# Designing a minibinder against ribonuclease VapC

The target is ribonuclease VapC from the Terrabacteria group.

Target sequence: MRAVFVDTSALVALKNKSNTNHLEASRCFQELLATGTRLITTNFVFDETYTLLQRRMNHEVAVEFGKTLRASEIIRYLRITKELEDKAWEIAVKYKDKSFSFTDCTSFAVMESLGIREAFAFDECFGQFGLQVVP

Starting binder: SEEEEEEEEDENSVHGKMFQVIKAEWKFAALLLRVKRHGLMDEDEVKKFKKKFAKVRKEFDDNFEEMDAEDLDELIEQIKELEKEVKEALAQ

A model of the two together, with the target as the first chain:
């Protein structure tokens, strides 16, 4: 069973039709759904995505995104625990010469804990961590 | 030794049980998808199982921060019971 982690960059691309990656993100998302791929994201990714949508677009778009994600039966929404935060901190300390945000580190911690090797993203950080990126 | 206890505690910890719940959810979701794709069950019956499953997911999502390992084991057992119910329905 295939599982893919959904990153902020993918969610922004999906929600913003003017995003350079919008069409590619839409195509990738449809393919993932058609193959029955398990999709997961986190409350840290939600926080980052909501903030970017609110700042770069408007409050209404950010709220609509939040309502959609929190009600999603397609994307599994996971809340980061204290143990996952601690693991993310260890990653941040270990890779200090990389430009990983703390949200990226929490995503890596979740992916390692679940054995997930693939991310739906348009961000170099996942590949830099040694993960596979789709599209 | 303390090192050995730490490894077993991680496996039986709330953290480890949380991921076991998520993996059980994925296994059940895959079963329902297969049943639907192959037309093995009436759509109204599939919808009933999806509703039961959604209730278990909501219980986890709303309460997991307050759940101990035994609470999470109970959720895992509820998902396994749903799996058994689906398989029993297919056998008819």
């Amino acid at each position: 069973m295939r599982a893919v982690f959904v990153d902020t960059s993918a969610l922004v691309a999906l929600k913003n039709k003017s995003n350079t990656n919008h069409l590619e993100a839409s195509r990738c998302f449809q393919e993932l759904l058609a193959t029955g791929t398990r999709l997961i994201t986190t409350n840290f990714v939600f926080d980052e995505t909501y903030t970017l949508l609110q700042r770069r677009m408007n409050h209404e778009v950010a709220v609509e995104f939040g309502k959609t994600l929190r009600a999603s039966e397609i994307i599994r929404y996971l809340r980061i625990t204290k143990e996952l935060e601690d693991k993310a901190w260890e990653i941040a300390v270990k890779y200090k010469d990389k430009s990983f945000s703390f949200t990226d580190c929490t995503s890596f911690a979740v992916m390692e804990s679940l054995g997930i090797r693939e991310a739906f993203a348009f961000d170099e950080c996942f590949g830099q961590f040694g993960l596979q990126v789709v599209p | 030794s303390e090192e050995e206890e730490e490894e077993e505690e991680d496996e039986n910890s709330v953290h480890g049980k949380m991921f076991q719940v998520i993996k059980a959810e994925w296994k059940f979701a895959a079963l329902l998808l297969r049943v639907k794709r192959h037309g093995l069950m009436d759509e109204d019956e599939v919808k009933k199982f999806k509703k039961k499953f959604a209730k278990v997911r909501k219980e986890f999502d709303d309460n997991f921060e307050e759940m101990d390992a035994e609470d999470l084991d109970e959720l895992i057992e509820q998902i396994k019971e749903l799996e058994k119910e689906v398989k029993e329905a297919l056998a008819q």

Every structure and every effect on binding described here is a computer prediction, not a laboratory measurement.

## Round 1: Lys23

The first replacement is tryptophan in place of Lys23, which sits on the binder's second helix and grazes the target's Leu114. The variant is a poorer predicted binder, with no reliable placement on the target. The bulky ring may not fit here, but there is no trustworthy structure to check. The starting design remains the template.

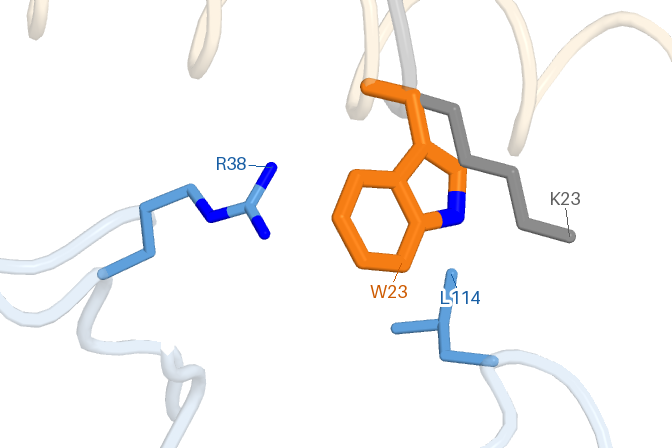
Tryptophan in place of Lys23 near the target's Arg38 and Leu114, with the old side chain gray, the new one orange and target residues blue. Only one of the repeated predictions is pictured each time, with dashes for its possible hydrogen bonds; the text counts only contacts that most of the models share.

## Round 2: Asp10, Lys23, Lys27 and Arg57

The binder gets alanine in place of Asp10, glutamate in place of Lys23, glutamine in place of Lys27 and methionine in place of Arg57. Asp10, in a loop, has no steady target contact. The lysines brush the target's Leu114 and Met1 respectively, while Arg57, on the third helix, lies near its like-charged Arg76.

Together these are expected to hurt, and are dropped. The complex is too uncertain to reveal which replacement matters.

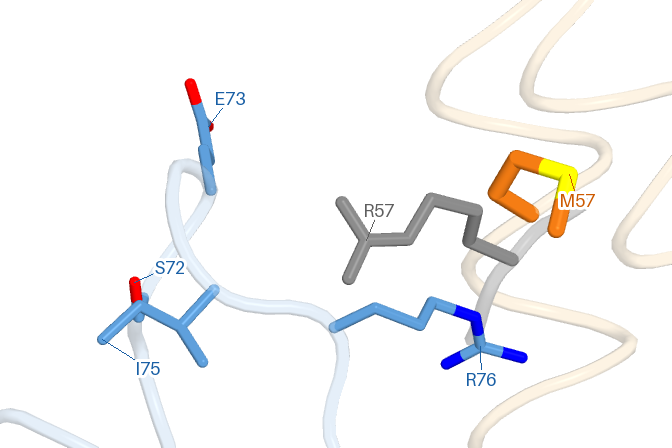
Methionine in place of Arg57, with the target's Ser72, Glu73, Ile75 and Arg76.

## Round 3: Trp26

Next comes phenylalanine in place of Trp26, a second-helix residue resting against the target's Met1, Ala3, Arg38, Ile40, Leu114 and Ile116. The result is a far better predicted binder and becomes the template.

Phe26 gives up Leu114 and Ile116, keeps the other contacts and reaches the target's Arg76. The smaller ring probably fits more comfortably among these hydrophobic side chains and arginine stems.

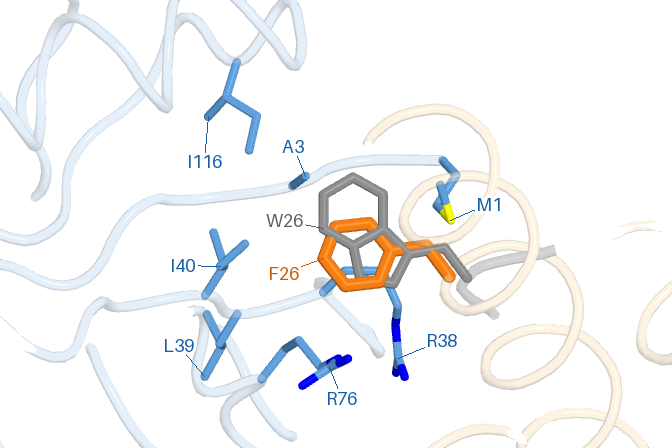
Phenylalanine in place of Trp26, among the target's Met1, Ala3, Arg38, Ile40, Arg76 and Ile116.

## Round 4: His15 and Arg37

This round puts threonine in place of His15 and lysine in place of Arg37, at opposite ends of the second helix. His15 lies against the target's Glu83 and Leu84, and Arg37 hydrogen-bonds to the target backbone at Leu33 and Ala34.

The pair is expected to hurt badly, so the template stays. Thr15 hydrogen-bonds to Glu83 but leaves Leu84, and Lys37 finds no lasting partner. Either loss could contribute.

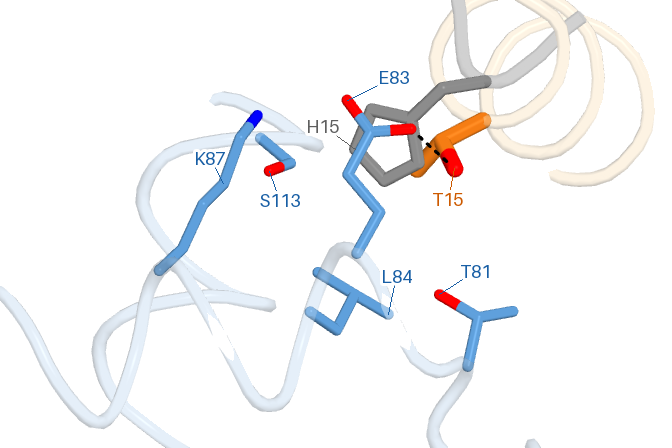
Threonine in place of His15, with the target's Thr81, Glu83, Leu84 and Lys87.

## Round 5: Ile22 and Glu25

Here the binder has glutamine in place of Ile22 and aspartate in place of Glu25. Ile22 nestles against the target's Leu78 and Leu114, while Glu25 forms a salt bridge with its Arg76.

This is a much poorer predicted binder and is set aside. Asp25 keeps the salt bridge, but Gln22 trades Leu114 for the target's Arg79, hydrogen-bonding to its backbone. The binder shifts, and its Phe26 loses the target's Met1 and Arg76. A polar amide between leucines is a plausible cause, though it is not tested alone.

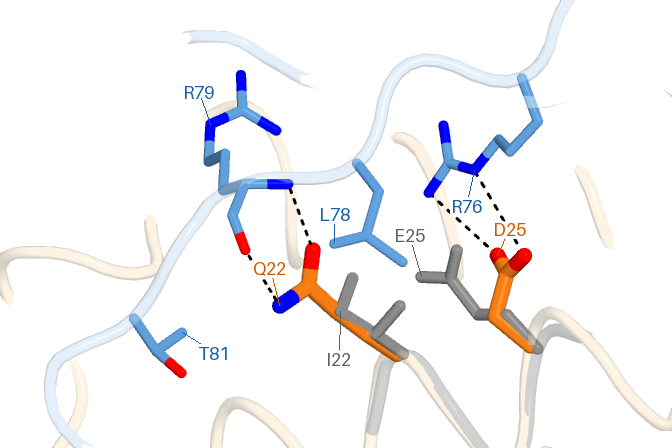
Glutamine in place of Ile22 and aspartate in place of Glu25 near the target's Arg76, Leu78 and Arg79, with the old binder laid onto the new pose.

## Round 6: Met18 and Phe64

The replacements are leucine in place of Met18 and glutamine in place of Phe64. Both old residues touch the target's Thr81, and Phe64, on the third helix, also leans on its Arg79.

The combination is expected to help and joins the template. Leu18 only skims the target's Leu78 and Thr81, Gln64 hydrogen-bonds to the backbone of Arg79, and the binder's His15 gains the target's Lys87. An amide may suit exposed loop backbone better than a ring does, but the credit cannot be divided.

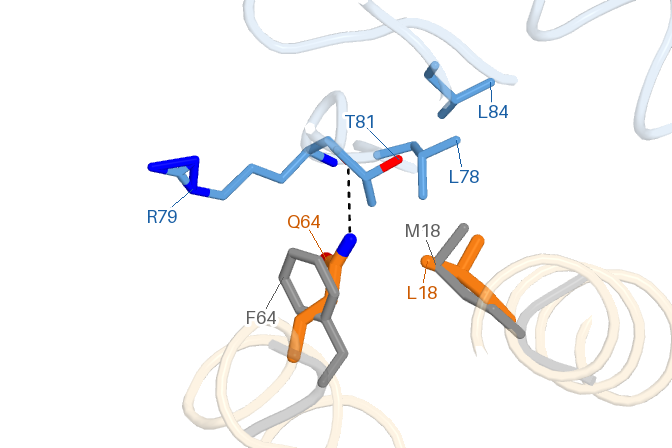
Glutamine in place of Phe64 and leucine in place of Met18, with the target's Leu78, Arg79, Thr81 and Leu84.

## Round 7: Leu33

Now the binder takes phenylalanine in place of Leu33, which touches the target's Gly36. It is a better predicted binder, and the replacement is kept.

Phe33 covers the target's Thr35 as well as Gly36, and the binder's Ala30 settles against the target's Met1. Glycine leaves backbone exposed for a flat ring to lie on, which may outweigh the accompanying loss of the hydrogen bonds from the binder's Arg37.

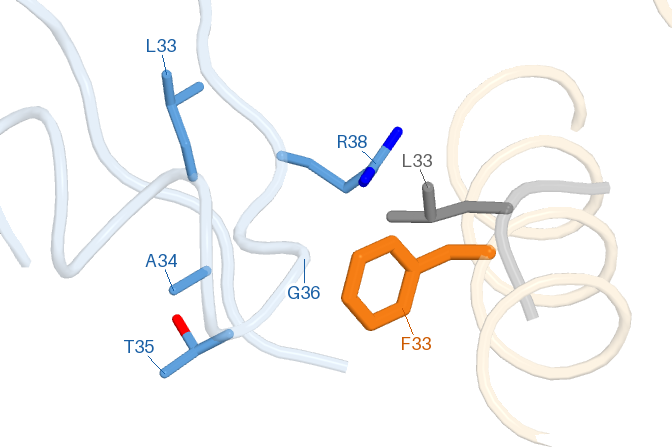
Phenylalanine in place of the binder's Leu33, with the target's Ala34, Thr35, Gly36 and Arg38.

## Round 8: His15

Threonine in place of His15 returns by itself. The histidine now contacts the target's Glu83, Leu84 and Lys87. Predicted binding is about the same, and the template keeps His15.

Thr15 touches only Glu83, but its hydrogen bond there may offset the lost packing. This points suspicion at Lys37 in round 4, although the template has changed since.

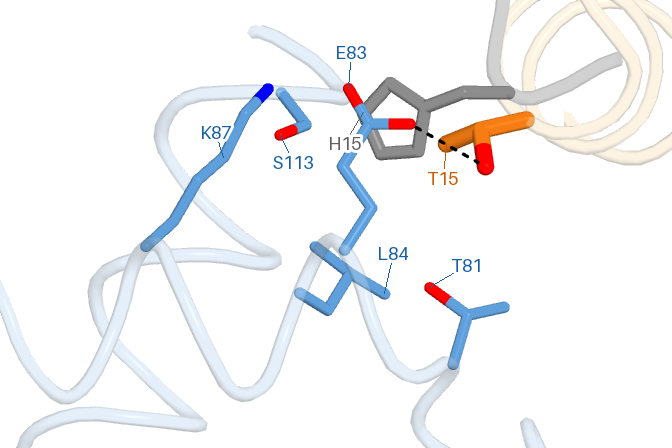
Threonine in place of His15, beside the target's Glu83, Leu84 and Lys87.

## Round 9: Glu25 and Phe33

This variant carries tyrosine in place of Glu25, the partner of the target's Arg76, and asparagine in place of Phe33, which covers the target's Thr35 and Gly36.

It is a far poorer predicted binder and is discarded. No dependable arrangement emerges. Removing a salt bridge and a packing ring together may simply cost too much.

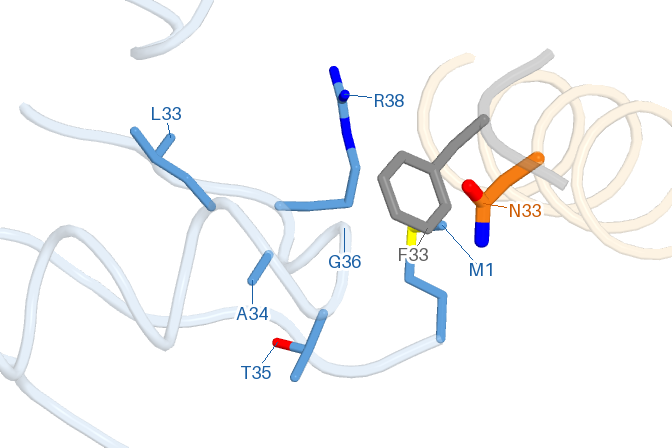
Asparagine in place of Phe33, near the target's Thr35, Gly36 and Arg38.

## Round 10: Leu18, Phe26, Ala30 and Phe60

The binder receives glutamine in place of Leu18, isoleucine in place of Phe26, valine in place of Ala30 and leucine in place of Phe60. On the target, Leu18 grazes Leu78 and Thr81, Phe26 fills the patch around Ala3 and Ile40, Ala30 meets Met1, and Phe60 brushes Arg76.

The set is expected to hurt greatly and goes no further. The binder's placement becomes uncertain. Losing the well-packed Phe26 ring is a natural suspect, but the others could share the blame.

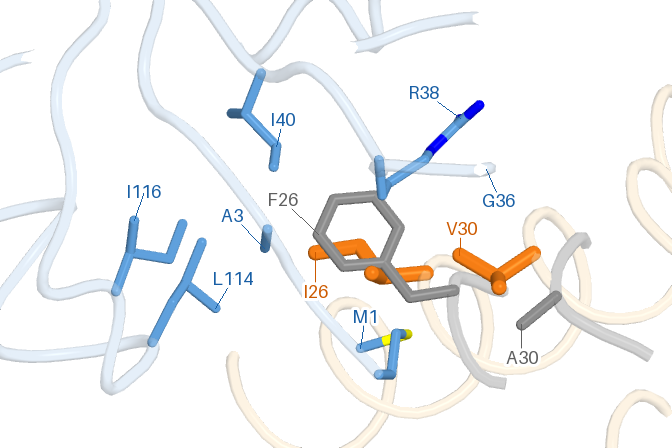
Isoleucine in place of Phe26 and valine in place of Ala30, with the target's Met1, Ala3, Arg38 and Ile40.

## Round 11: Glu25

With valine in place of Glu25, the only change is to the residue salt-bridged to the target's Arg76. The variant is a much poorer predicted binder, so glutamate stays.

Val25 makes only glancing contact with Arg76. The missing charge pair is the likely reason, and valine's low helix preference may add to it.

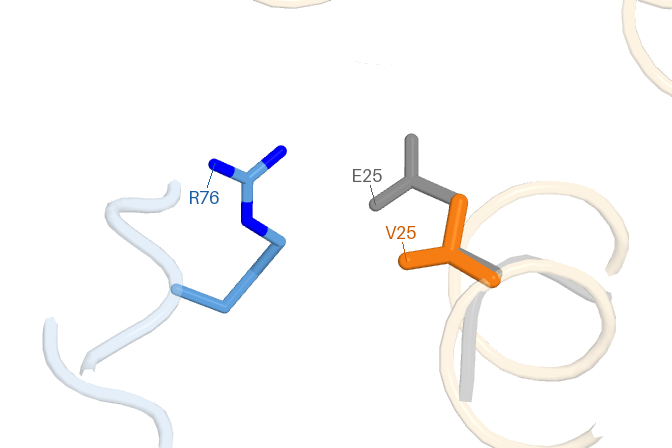
Valine in place of Glu25, opposite the target's Arg76.

## Round 12: Arg57

This round tries glutamine in place of Arg57, whose positive charge sits near the target's Arg76. Little change in binding is predicted, and the template stands.

Gln57 just brushes Arg76, and the binder's Glu9 loses a salt bridge to the target's Lys87. Any repulsion may be mild, perhaps because the binder's Glu25 and Asp61 are nearby.

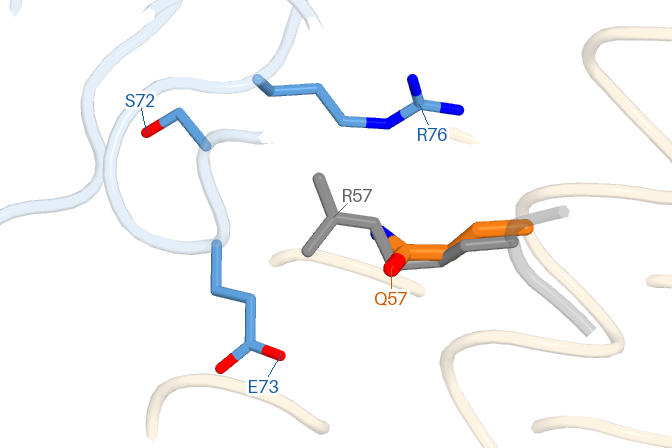
Glutamine in place of Arg57, with the target's Ser72, Glu73 and Arg76.

## Round 13: Glu9

The next replacement is phenylalanine in place of Glu9, a binder loop residue paired with the target's Lys87. It is expected neither to help nor to hurt appreciably, and is not kept.

Phe9 finds no steady contact, and the binder's Gln64 loses its hydrogen bond to the target's Arg79. The loop's salt bridge seems dispensable, as exposed ones often are.

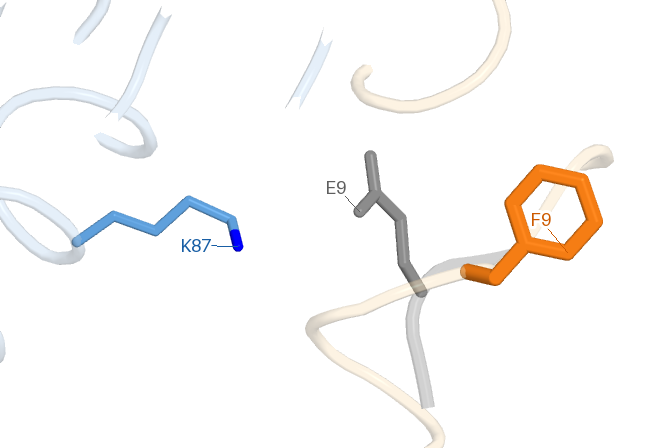
Phenylalanine in place of Glu9, near the target's Lys87.

## Round 14: Ala29

Here the second helix gets glutamate in place of Ala29, which rests on the target's Arg38. Predicted binding hardly moves, so alanine remains.

Glu29 adds a salt bridge to Arg38, and the binder's Arg37 regains a hydrogen bond to the target's Ala34. Meanwhile the binder's Glu9 and Gln64 lose their polar links, so gains and losses may cancel.

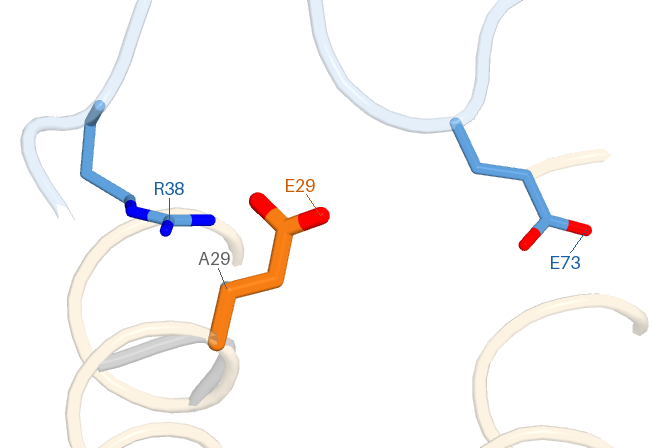
Glutamate in place of Ala29, with the target's Arg38 and Glu73.

## Round 15: Lys27

The binder takes leucine in place of Lys27, which lightly touches the target's Met1. It is about as good a predicted binder as the template, which stays.

Leu27 packs more fully against Met1, but covering more of a possibly mobile chain end seems to offer little.

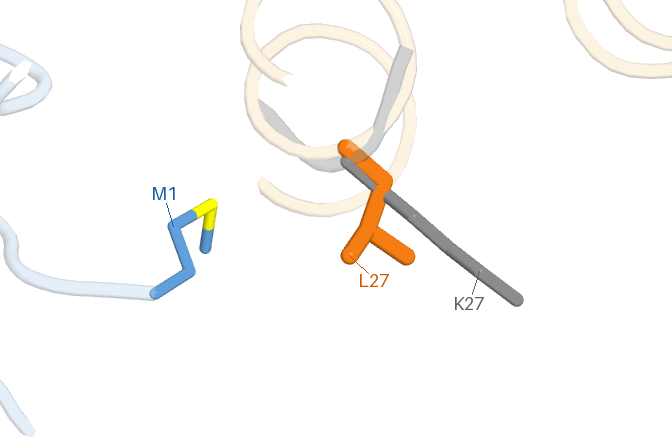
Leucine in place of Lys27, beside the target's Met1.

## Round 16: Glu25

Aspartate in place of Glu25 now appears alone, shortening the side chain that pairs with the target's Arg76. This is expected to help and enters the template.

Asp25 keeps the salt bridge and also packs against Arg76, while the binder's Arg57 gains a hydrogen bond to the target backbone at Glu73. The shorter acid may allow a snugger fit. That makes Gln22 the likelier cause in round 5, albeit on a different template.

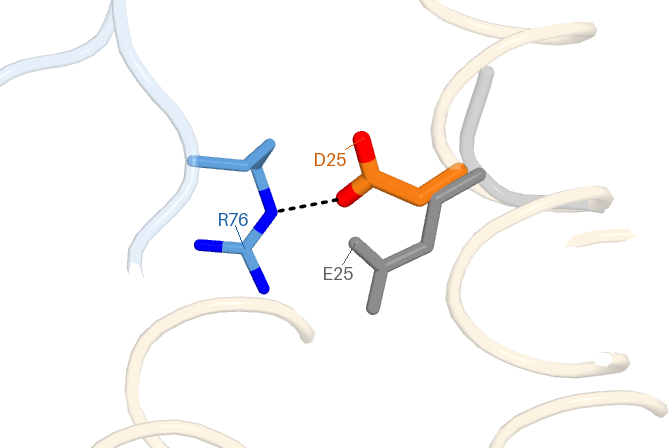
Aspartate in place of Glu25, opposite the target's Arg76.

## Round 17: His15

Threonine in place of His15 is tried on the updated template, where histidine touches the target's Glu83 and Leu84. Predicted binding is essentially level, so His15 stays.

Thr15 keeps both contacts and hydrogen-bonds to the target's Thr81 and Glu83. The binder's Leu18 and Ile22 lose the target's Leu78, however, which may offset the new bonds.

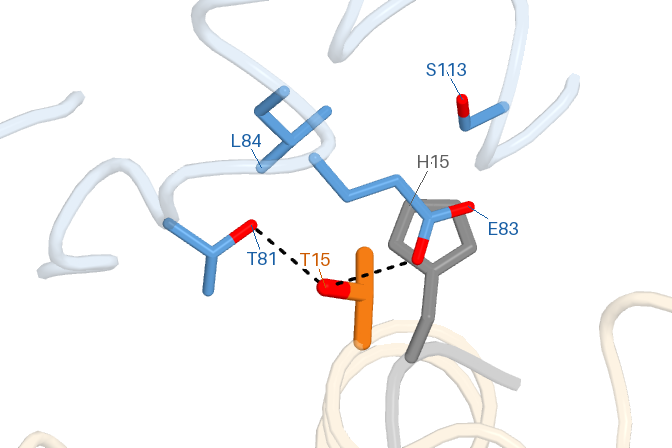
Threonine in place of His15, with the target's Thr81, Glu83, Leu84 and Ser113.

## Round 18: His15, Phe19, Ala30 and Ala54

This round combines threonine in place of His15, isoleucine in place of Phe19, aspartate in place of Ala30 and leucine in place of Ala54. On the target, His15 touches Glu83 and Leu84, Phe19 touches Leu84, Ser113 and Leu114, and Ala30 meets Met1. Ala54, on the third helix, has no steady partner.

The result is a better predicted binder and becomes the template. Thr15 bonds as in round 17, Ile19 keeps Ser113 and Leu114, Asp30 stays against Met1, and Leu54 reaches the target's Glu73. The binder's Ser13 also gains a hydrogen bond to Glu83. Since Thr15 alone is neutral, the gain probably needs at least one of the other replacements.

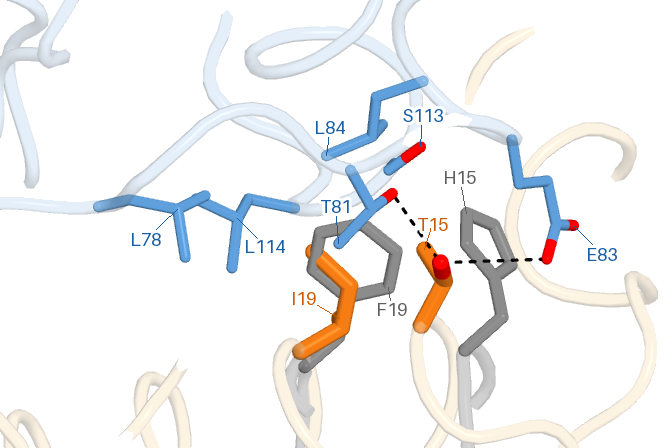
Threonine in place of His15 and isoleucine in place of Phe19, with the target's Thr81, Glu83, Leu84, Ser113 and Leu114.

## Round 19: Glu3

The binder's first helix gets asparagine in place of Glu3, which makes no steady target contact. No real change in binding is predicted, and the template stays. Asn3 makes no steady contact either, probably explaining the indifference.

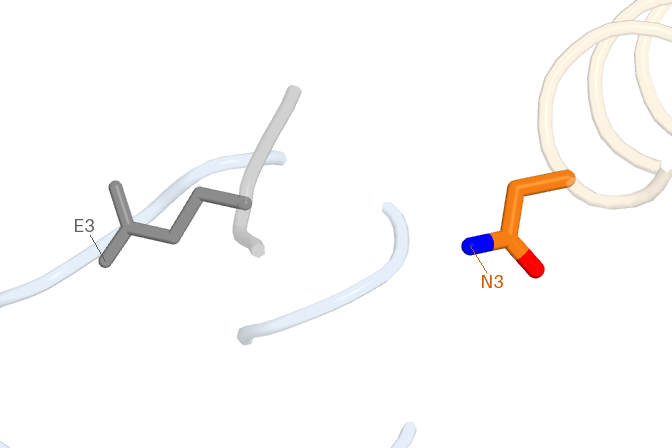
Asparagine in place of Glu3, with the old binder laid onto the new pose and no target residue close enough to draw.

## What VapC wants from a binder

The best design is the template from round 18, a far better predicted binder than the start, with a confidently modelled interface.

Final binder: SEEEEEEEEDENSVTGKLIQVIKADFKFADLLFRVKRHGLMDEDEVKKFKKKFLKVRKEFDDNQEEMDAEDLDELIEQIKELEKEVKEALAQ

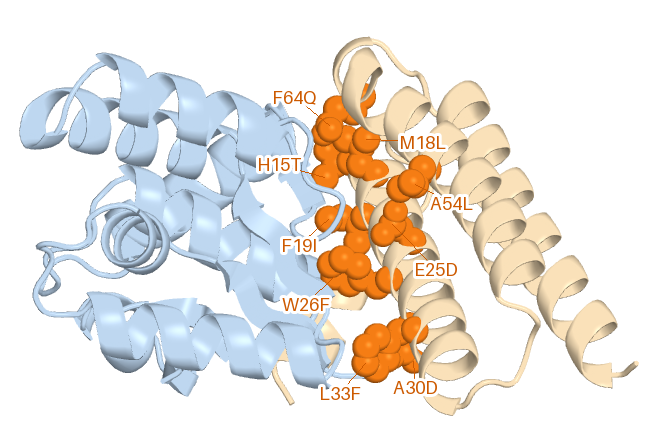
The final complex, with the target pale blue, the binder pale orange and side chains that differ from the start as orange spheres.

The predictions favor a mostly hydrophobic face on the binder's second helix. Phe26 is preferred to tryptophan for the patch around the target's Ala3 and Ile40, and Phe33 to leucine over the target's Thr35 and Gly36. The binder's Ile19 and Ile22 pack against the target's Leu114.

Around that face, they favor an acid at binder position 25, with aspartate ahead of glutamate, to pair with the target's Arg76. The binder's Asp61 and Glu65 add salt bridges to the target's Arg76 and Arg79, though neither is varied. The binder's Gln64 and Thr15 supply hydrogen bonds along the target's stretch from Tyr77 to Glu83, but both are adopted only alongside other replacements.

The predictions argue against tryptophan at binder position 23, against giving up the acid at 25 and, less certainly, against a polar residue at 22 or losing the rings at 26 and 33. Extra contacts at the rim, such as those from Leu27 or Glu29, bring no clear predicted gain.